The target is the VapC45 PIN-like domain-containing protein from Hyphomicrobiales.

Target sequence: MKIAFDENVPIAMVKVFQTFANERQLKRKIGAFEITSAMQYTPKPGDDDYVKKNDVPWIKRFAAAGGRVIISGDAEMRYVPHERLALIQAGMLVFFFDGKWSQWDFFRKCSLLIHHWPGIANRIKRGKAPAFWHVPLSWHEKAKLRKVSTDDPKKLKLERKAKSQHPARSSSLATKKGEPTAAREPTFFDLIAAPAKKR

Starting nanobody (both chains are numbered sequentially, without an antibody numbering scheme): EVQLVESGGGVVQPGGSLRLSCVASRIDISRFSMAWYRQTPGNQRDWLATISKRGSANYADSVKGRFTVSRDNAKNTVYLQMNSLRPEDTALYYCRDNYYGYWGQGTLVTVSS

Computed backbone of the complex, before any changes:
């Protein structure tokens, strides 16, 4: 299972979490993860897929290498249409921190991510992709990961406005999705991550 | 070796303004969040402002509305515009890259009459 930390997560956290995720007792409890940096997939000037100020190329390279999970300190990525679409089309499971993340020191960032790590690992293990999750900036026991829509924020505003104007909605699909078979988007559990390098 | 070099510090009267610069070398800051900190003697460095790679800024409450962080990626430079300066703003000012964690050497700002 490959997880990329984007460029808004300090490289030192990538190194710390590579060791943390490879701890034998932790792997046994919540599974094995390969943690990497988005910088390893970022094109250089002169590469055919290089686009200035654009995250799409590294997202595509990461997906092509079997990557399916992103931990991002860039909450704005989901509001940039071409980057949001690239995450969706690549089947990414993305965990976002909000903008106040940027003001925190290394220890505060690490402690928050460690606190939410079991919830993140559970969503990686059992979740559907593509999906966007907000990591709350709180250590409160009731502060849980919150799923956010992958849709255009403008479309969501229009849908909320329409819903408030038509409160009596048909309930025909609200509770039942017939099944049969939800060929859900692949997750990294579908792709079995390589074992940890040590321990 | 990566270097961050701050400049623009000096002596200014209360209510005055200064513009600090942080020029990076051997690192392309266009991909990274950059930050400004300050330090007074005997204290830890205090966070002041962060600017994302997309240009979005966040500020500490103590400087919000008085300080403005900006970036010029073509010059590989980050700026801190400081207005309405107060004696308590007297400090050594540092810039930092938030990915690798490099620090500059600092530039001294003194606010006194």

All structures and effects on binding below are computed predictions, presumably reasonable but not measured.

## Step 1: K53E

The mutation K53E, in CDR2 of the binder, greatly reduces predicted binding. The original lysine forms salt bridges with target E7 and D55, whereas the glutamate variant cannot be placed on the target with confidence. Reversing the charge probably turns attraction to these acidic residues into repulsion. The starting design remains the reference, the best design so far, on which the next mutation is made.

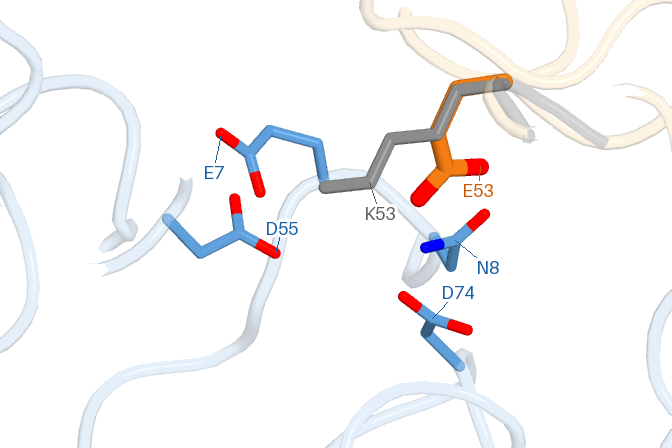
K53E laid onto the earlier pose, with the old side chain in gray, the new one in orange, and target E7, N8, D55 and D74 in blue. Here and below, any dashes link polar atoms that lie close in one sampled model; only those that persist from model to model count as bonds in the text.

## Step 2: R31Y

With R31Y in CDR1, computed binding goes up. The arginine makes a salt bridge with target E7 and lies against T42, to which it also hydrogen bonds. Tyrosine gives up those polar contacts, but rests on both M39 and T42 and hydrogen bonds to the backbone of P43. A broad ring seems to suit this partly nonpolar surface better than a flexible, charged chain. The variant becomes the reference.

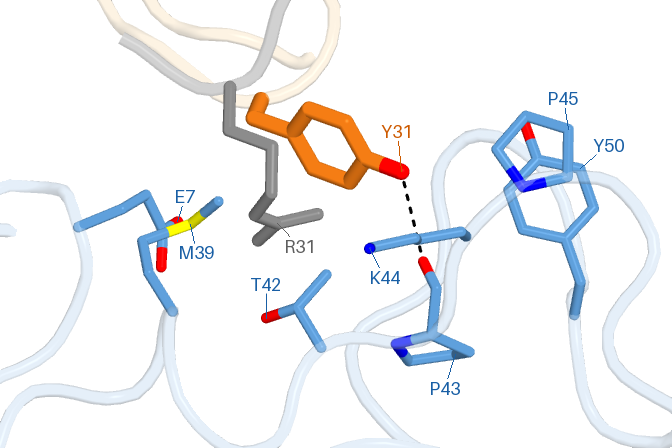
R31Y with target E7, M39, T42 and P43.

## Step 3: N58I

N58I, in CDR2, leaves predicted binding essentially unchanged. Asparagine and isoleucine both only graze target S102, so there is probably too little contact for the change in polarity to matter. The reference keeps N58.

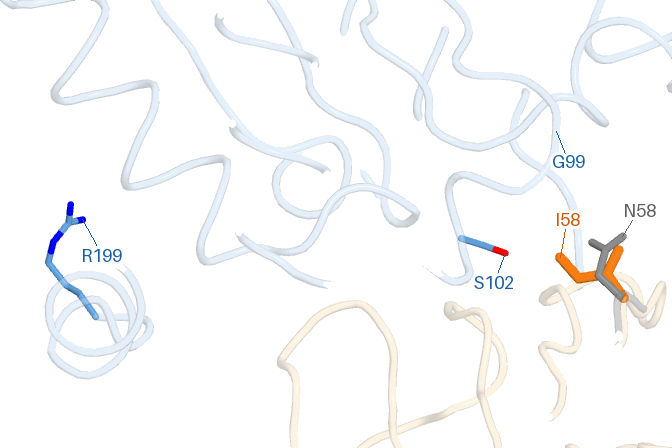
N58I near target G99 and S102.

## Step 4: Y99R

The CDR3 mutation Y99R is expected to give a much weaker binder. Y99 nestles against target E7, I11 and M39, hydrogen bonds to S37, and makes a backbone-to-backbone hydrogen bond with I11. With arginine, no reliable binding arrangement emerges. Although E7 could offer a counter-charge, arginine is presumably a poor substitute for a ring beside the nonpolar I11 and M39. Y99 stays.

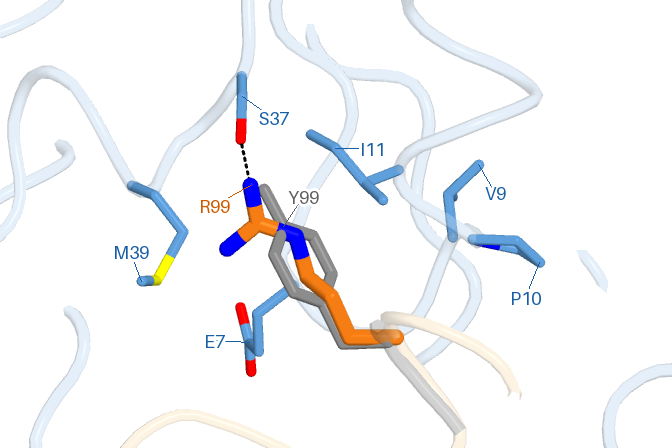
Y99R with target E7, I11, S37 and M39.

## Step 5: Y31P

Back in CDR1, the predicted effect of Y31P is negative. Proline retains the contact with target M39 but loses both T42 and the hydrogen bond to P43. Its small ring probably cannot span the surface that tyrosine covers, and it also restricts the backbone of the loop. The mutation is discarded.

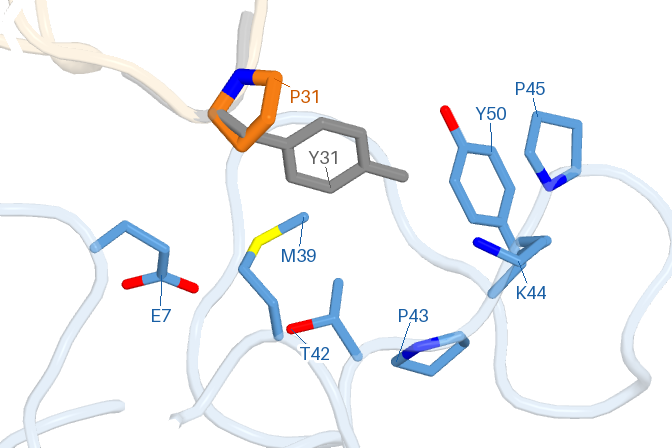
Y31P with target M39, T42 and P43.

## Step 6: K53Y

K53Y is predicted to bind far worse than the reference. The lysine lies along target E7 and pairs with the charges of E7 and D55, while the tyrosine variant has no dependable position on the target. Since a neutral ring fares badly just as glutamate does, avoiding repulsion is apparently not enough: the site seems to need the positive charge, and perhaps the slender shape, of lysine. K53 is retained.

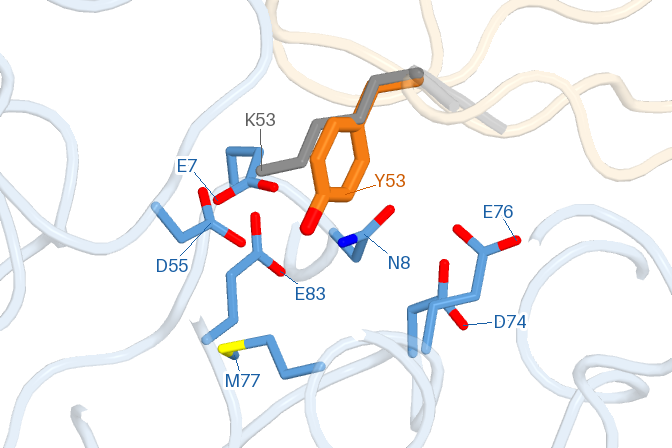
K53Y laid onto the earlier pose, with target E7, D55 and D74.

## Step 7: Y99F

Predicted binding is about the same after Y99F. Removing the hydroxyl costs the hydrogen bond to target S37, but the ring still meets E7, I11 and M39, and the backbone bond to I11 survives. Together with Y99R, this suggests that the ring matters much more than its hydroxyl. With no gain, the reference keeps tyrosine.

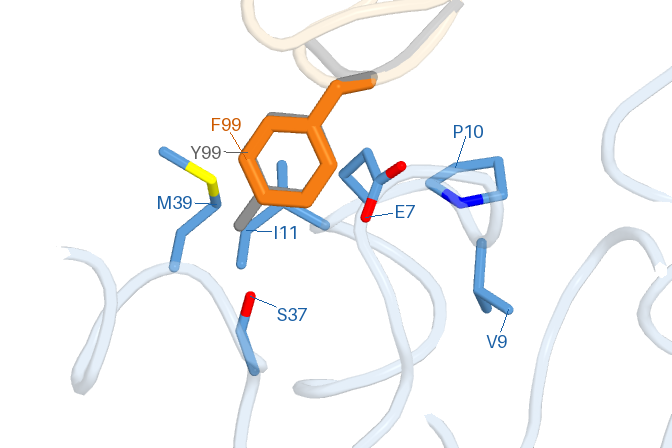
Y99F with target E7, I11, S37 and M39.

## Step 8: Y31K

Computed binding goes down with Y31K. In place of the tyrosine's close fit to target M39 and T42 and its bond to P43, lysine makes only glancing contacts with these residues and with E7, V51 and N54. It does not recover the salt bridge of the original arginine. A flexible cation again seems less suited to this surface than a ring, and Y31 stays.

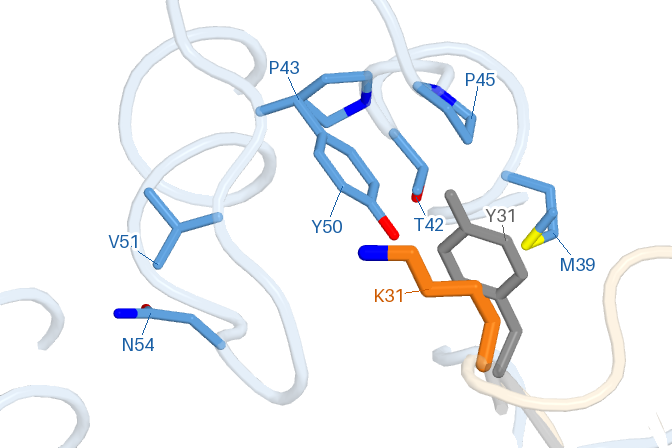
Y31K with target M39, T42, P43, V51 and N54.

## Step 9: R54Y

R54Y, in CDR2, has a strongly negative predicted effect. The arginine forms salt bridges with target D55, E76 and E83. Tyrosine hydrogen bonds to D55 and E83 and leans on E76, and the binder shifts on the target. Neutral hydrogen bonds are probably a poor replacement for a positive charge among clustered carboxylates. The reference keeps R54.

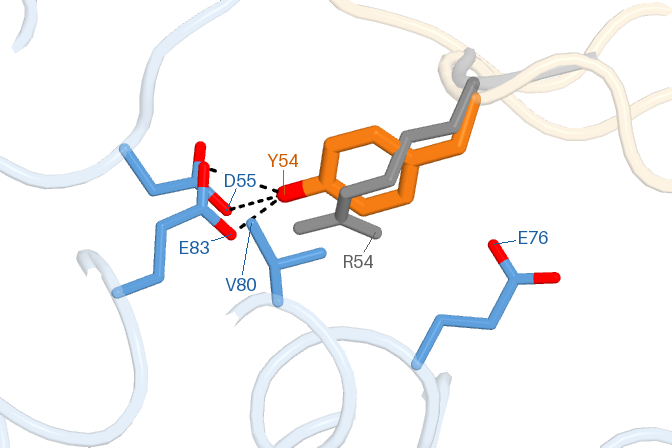
R54Y with target D55, E76, V80 and E83, the old binder laid onto the new pose.

## Step 10: S56M

The CDR2 mutation S56M makes no appreciable difference to predicted binding. The serine in the reference only brushes target E76, whereas methionine lies firmly against it, and elsewhere binder S33 gains a hydrogen bond to target N8. These added contacts bring no evident benefit, so the mutation is not carried forward.

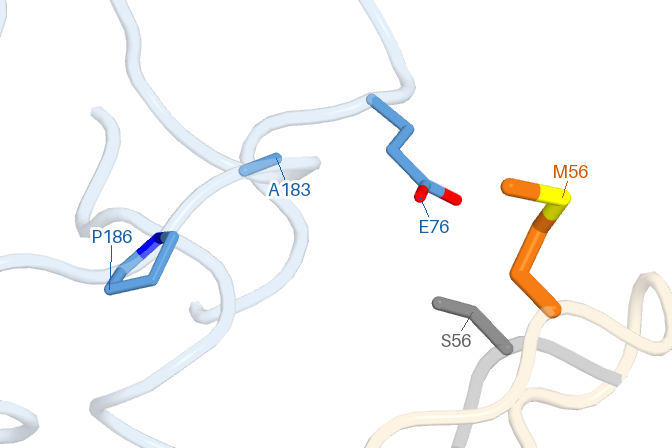
S56M beside target E76.

## Step 11: S56A

With S56A, computed binding again holds level. Alanine, like serine, makes only light contact with target E76, though the binder settles in a different position. Tolerance of both a longer and a smaller side chain suggests that position 56 contributes little. Serine remains.

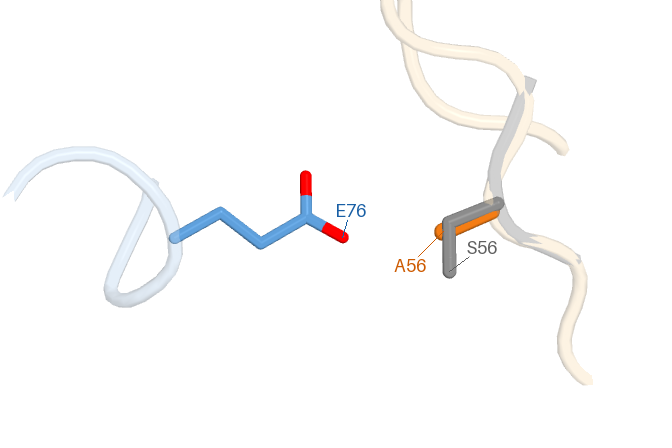
S56A beside target E76, the old binder laid onto the new pose.

## Step 12: S33Y

S33Y, in CDR1, improves predicted binding. Serine scarcely reaches target N8, but tyrosine lies against N8 and D74 and hydrogen bonds to D74. Other binder residues gain contacts too: K53 forms a salt bridge with D74, and N98 hydrogen bonds to N8 and the backbone of S102. The larger side chain probably fills unused space and helps its neighbors engage. This variant, carrying Y31 and Y33, becomes the reference.

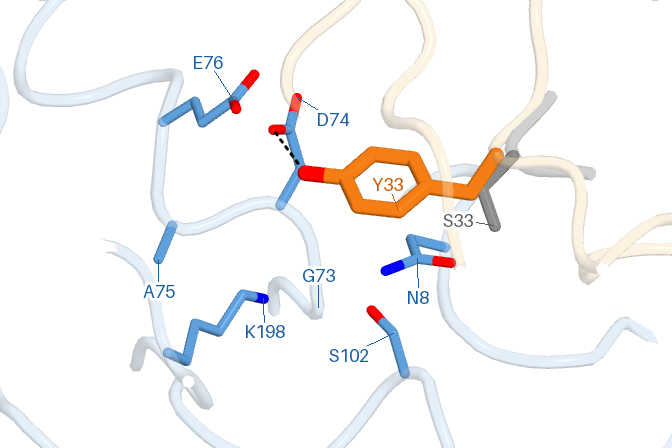
S33Y with target N8, D74 and S102.

## Step 13: Y100F

The CDR3 variant Y100F is expected to be a weaker binder. Either ring makes only marginal contact with target I11, and the binder shifts when the hydroxyl is removed. The contacts do not explain the loss, but the result warns against assuming that what holds for Y99 holds for its neighbor. Y100 is kept.

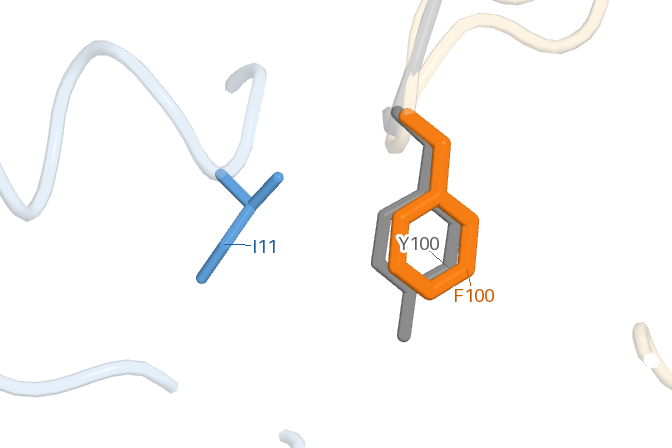
Y100F beside target I11, the old binder laid onto the new pose.

## Step 14: R54Y

Made on the reference that now contains Y33, R54Y again lowers computed binding sharply. Here the arginine pairs with target D55, D74, E76 and E83, and also rests against E76 and V80. Tyrosine lies against E76, V80 and E83 and hydrogen bonds to D55 and E83, but the salt bridges vanish, and binder Y31 loses its hold on target M39. The repeated result supports the inference that this site needs charge. R54 stays.

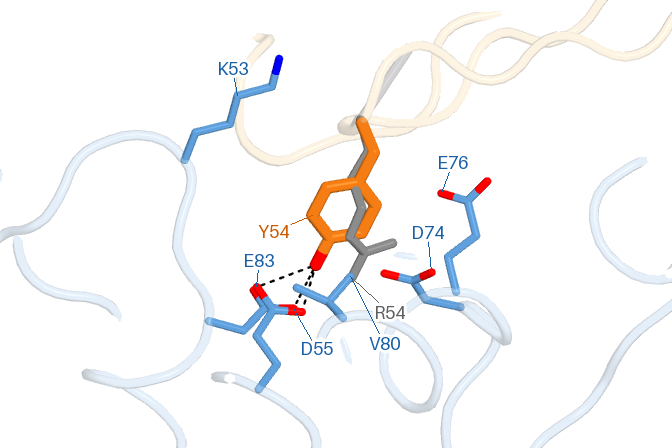
R54Y with target D55, D74, E76, V80 and E83, the old binder laid onto the new pose.

## Step 15: Y59F

Y59F, in CDR2, is neutral for predicted binding. The binder's placement changes, but neither residue makes lasting contact with the target, so the hydroxyl presumably has no interaction there to lose. The reference is unaltered.

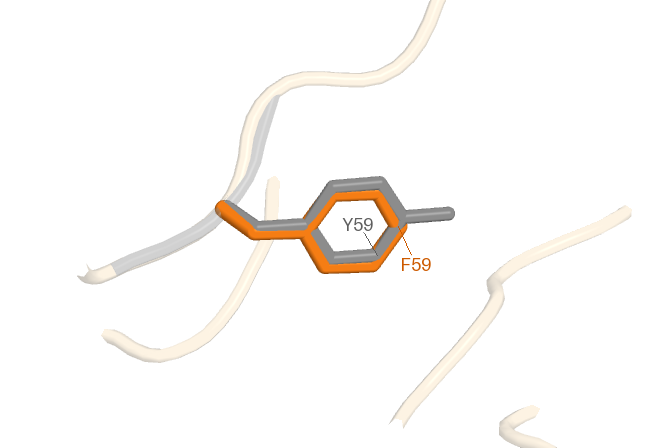
Y59F with the old binder laid onto the new pose and no target residue close enough to be drawn.

## Step 16: G101M

In CDR3, G101M is predicted to bind better. Glycine has no side chain and no consistent contact with the target, while methionine reaches P10, D105 and F106. New hydrogen bonds also run from binder framework residue Y37 to the backbone of target Q103, and from binder R96 to the backbone of S102 and W104. Covering the proline and phenylalanine probably adds favorable burial and steadies the adjoining interface. The variant becomes the reference.

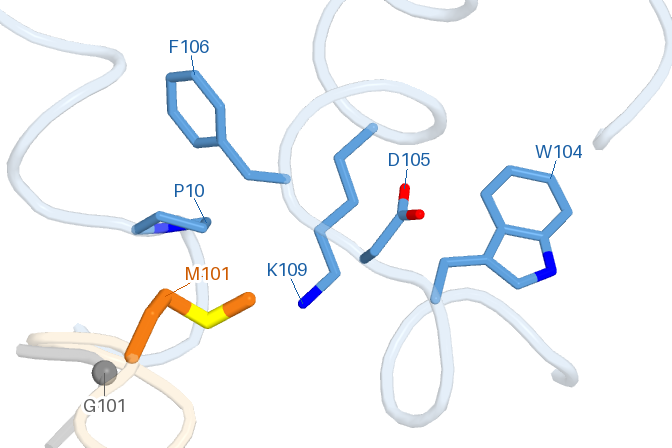
G101M with target P10, W104, D105 and F106.

## Step 17: Y31F

Y31F leaves computed binding about where it is. Phenylalanine preserves the fit against target M39 and T42, and loses the hydrogen bond to P43. Since arginine, proline and lysine each compare unfavorably with tyrosine, the aromatic ring is the likely source of the advantage here. The reference keeps Y31.

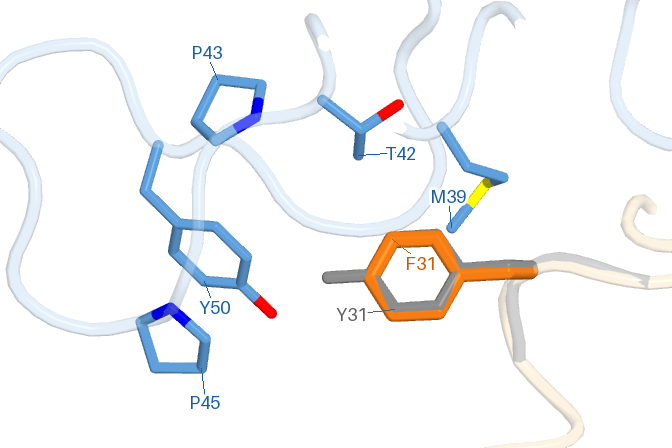
Y31F with target M39, T42 and P43.

## Step 18: M101H

With M101H, predicted binding is practically unchanged. Histidine covers target P10, D105 and F106 as methionine does, and adds contact and a hydrogen bond with K109. Occupying this space appears to matter more than the particular chemistry of either side chain. Methionine is retained.

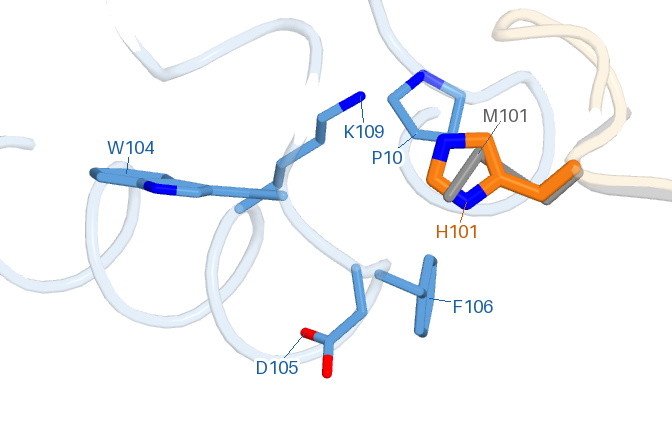
M101H with target P10, D105, F106 and K109.

## The resulting design

The best design is the reference from step 16, which combines R31Y, S33Y and G101M. It is predicted to bind far better than the starting nanobody, and its interface is modelled with confidence.

Final sequence: EVQLVESGGGVVQPGGSLRLSCVASRIDISYFYMAWYRQTPGNQRDWLATISKRGSANYADSVKGRFTVSRDNAKNTVYLQMNSLRPEDTALYYCRDNYYMYWGQGTLVTVSS

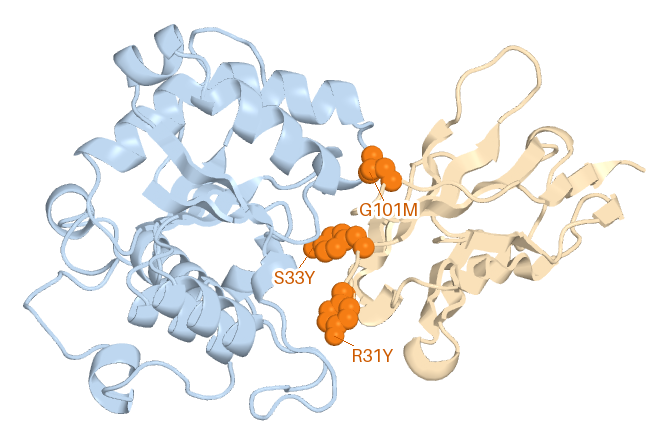
The final complex, with the target in pale blue, the binder in pale orange, and the side chains that differ from the start as orange spheres.

## What the target wants from a binder

The predictions favor positive charge at binder positions 53 and 54, where lysine and arginine meet the acidic patch formed by target E7, D55, D74, E76 and E83. Around this patch they favor side chains large enough to cover the surface: an aromatic ring at 31 against target M39 and T42, another at 99 against E7, I11 and M39, tyrosine at 33 against N8 and D74, and methionine or histidine at 101 against P10, D105 and F106. The hydroxyl appears dispensable at 31 and 99, but tyrosine is preferred at 100. Binder F32, W47, R96 and N98 also contact the target, although no step tests them, while the substitutions tried at 56, 58 and 59 have little predicted effect.

The predictions argue against removing or reversing the charges that face the acidic patch, trading the rings at 31 or 99 for flexible cations, placing proline at 31, and leaving 33 and 101 too small to engage the target.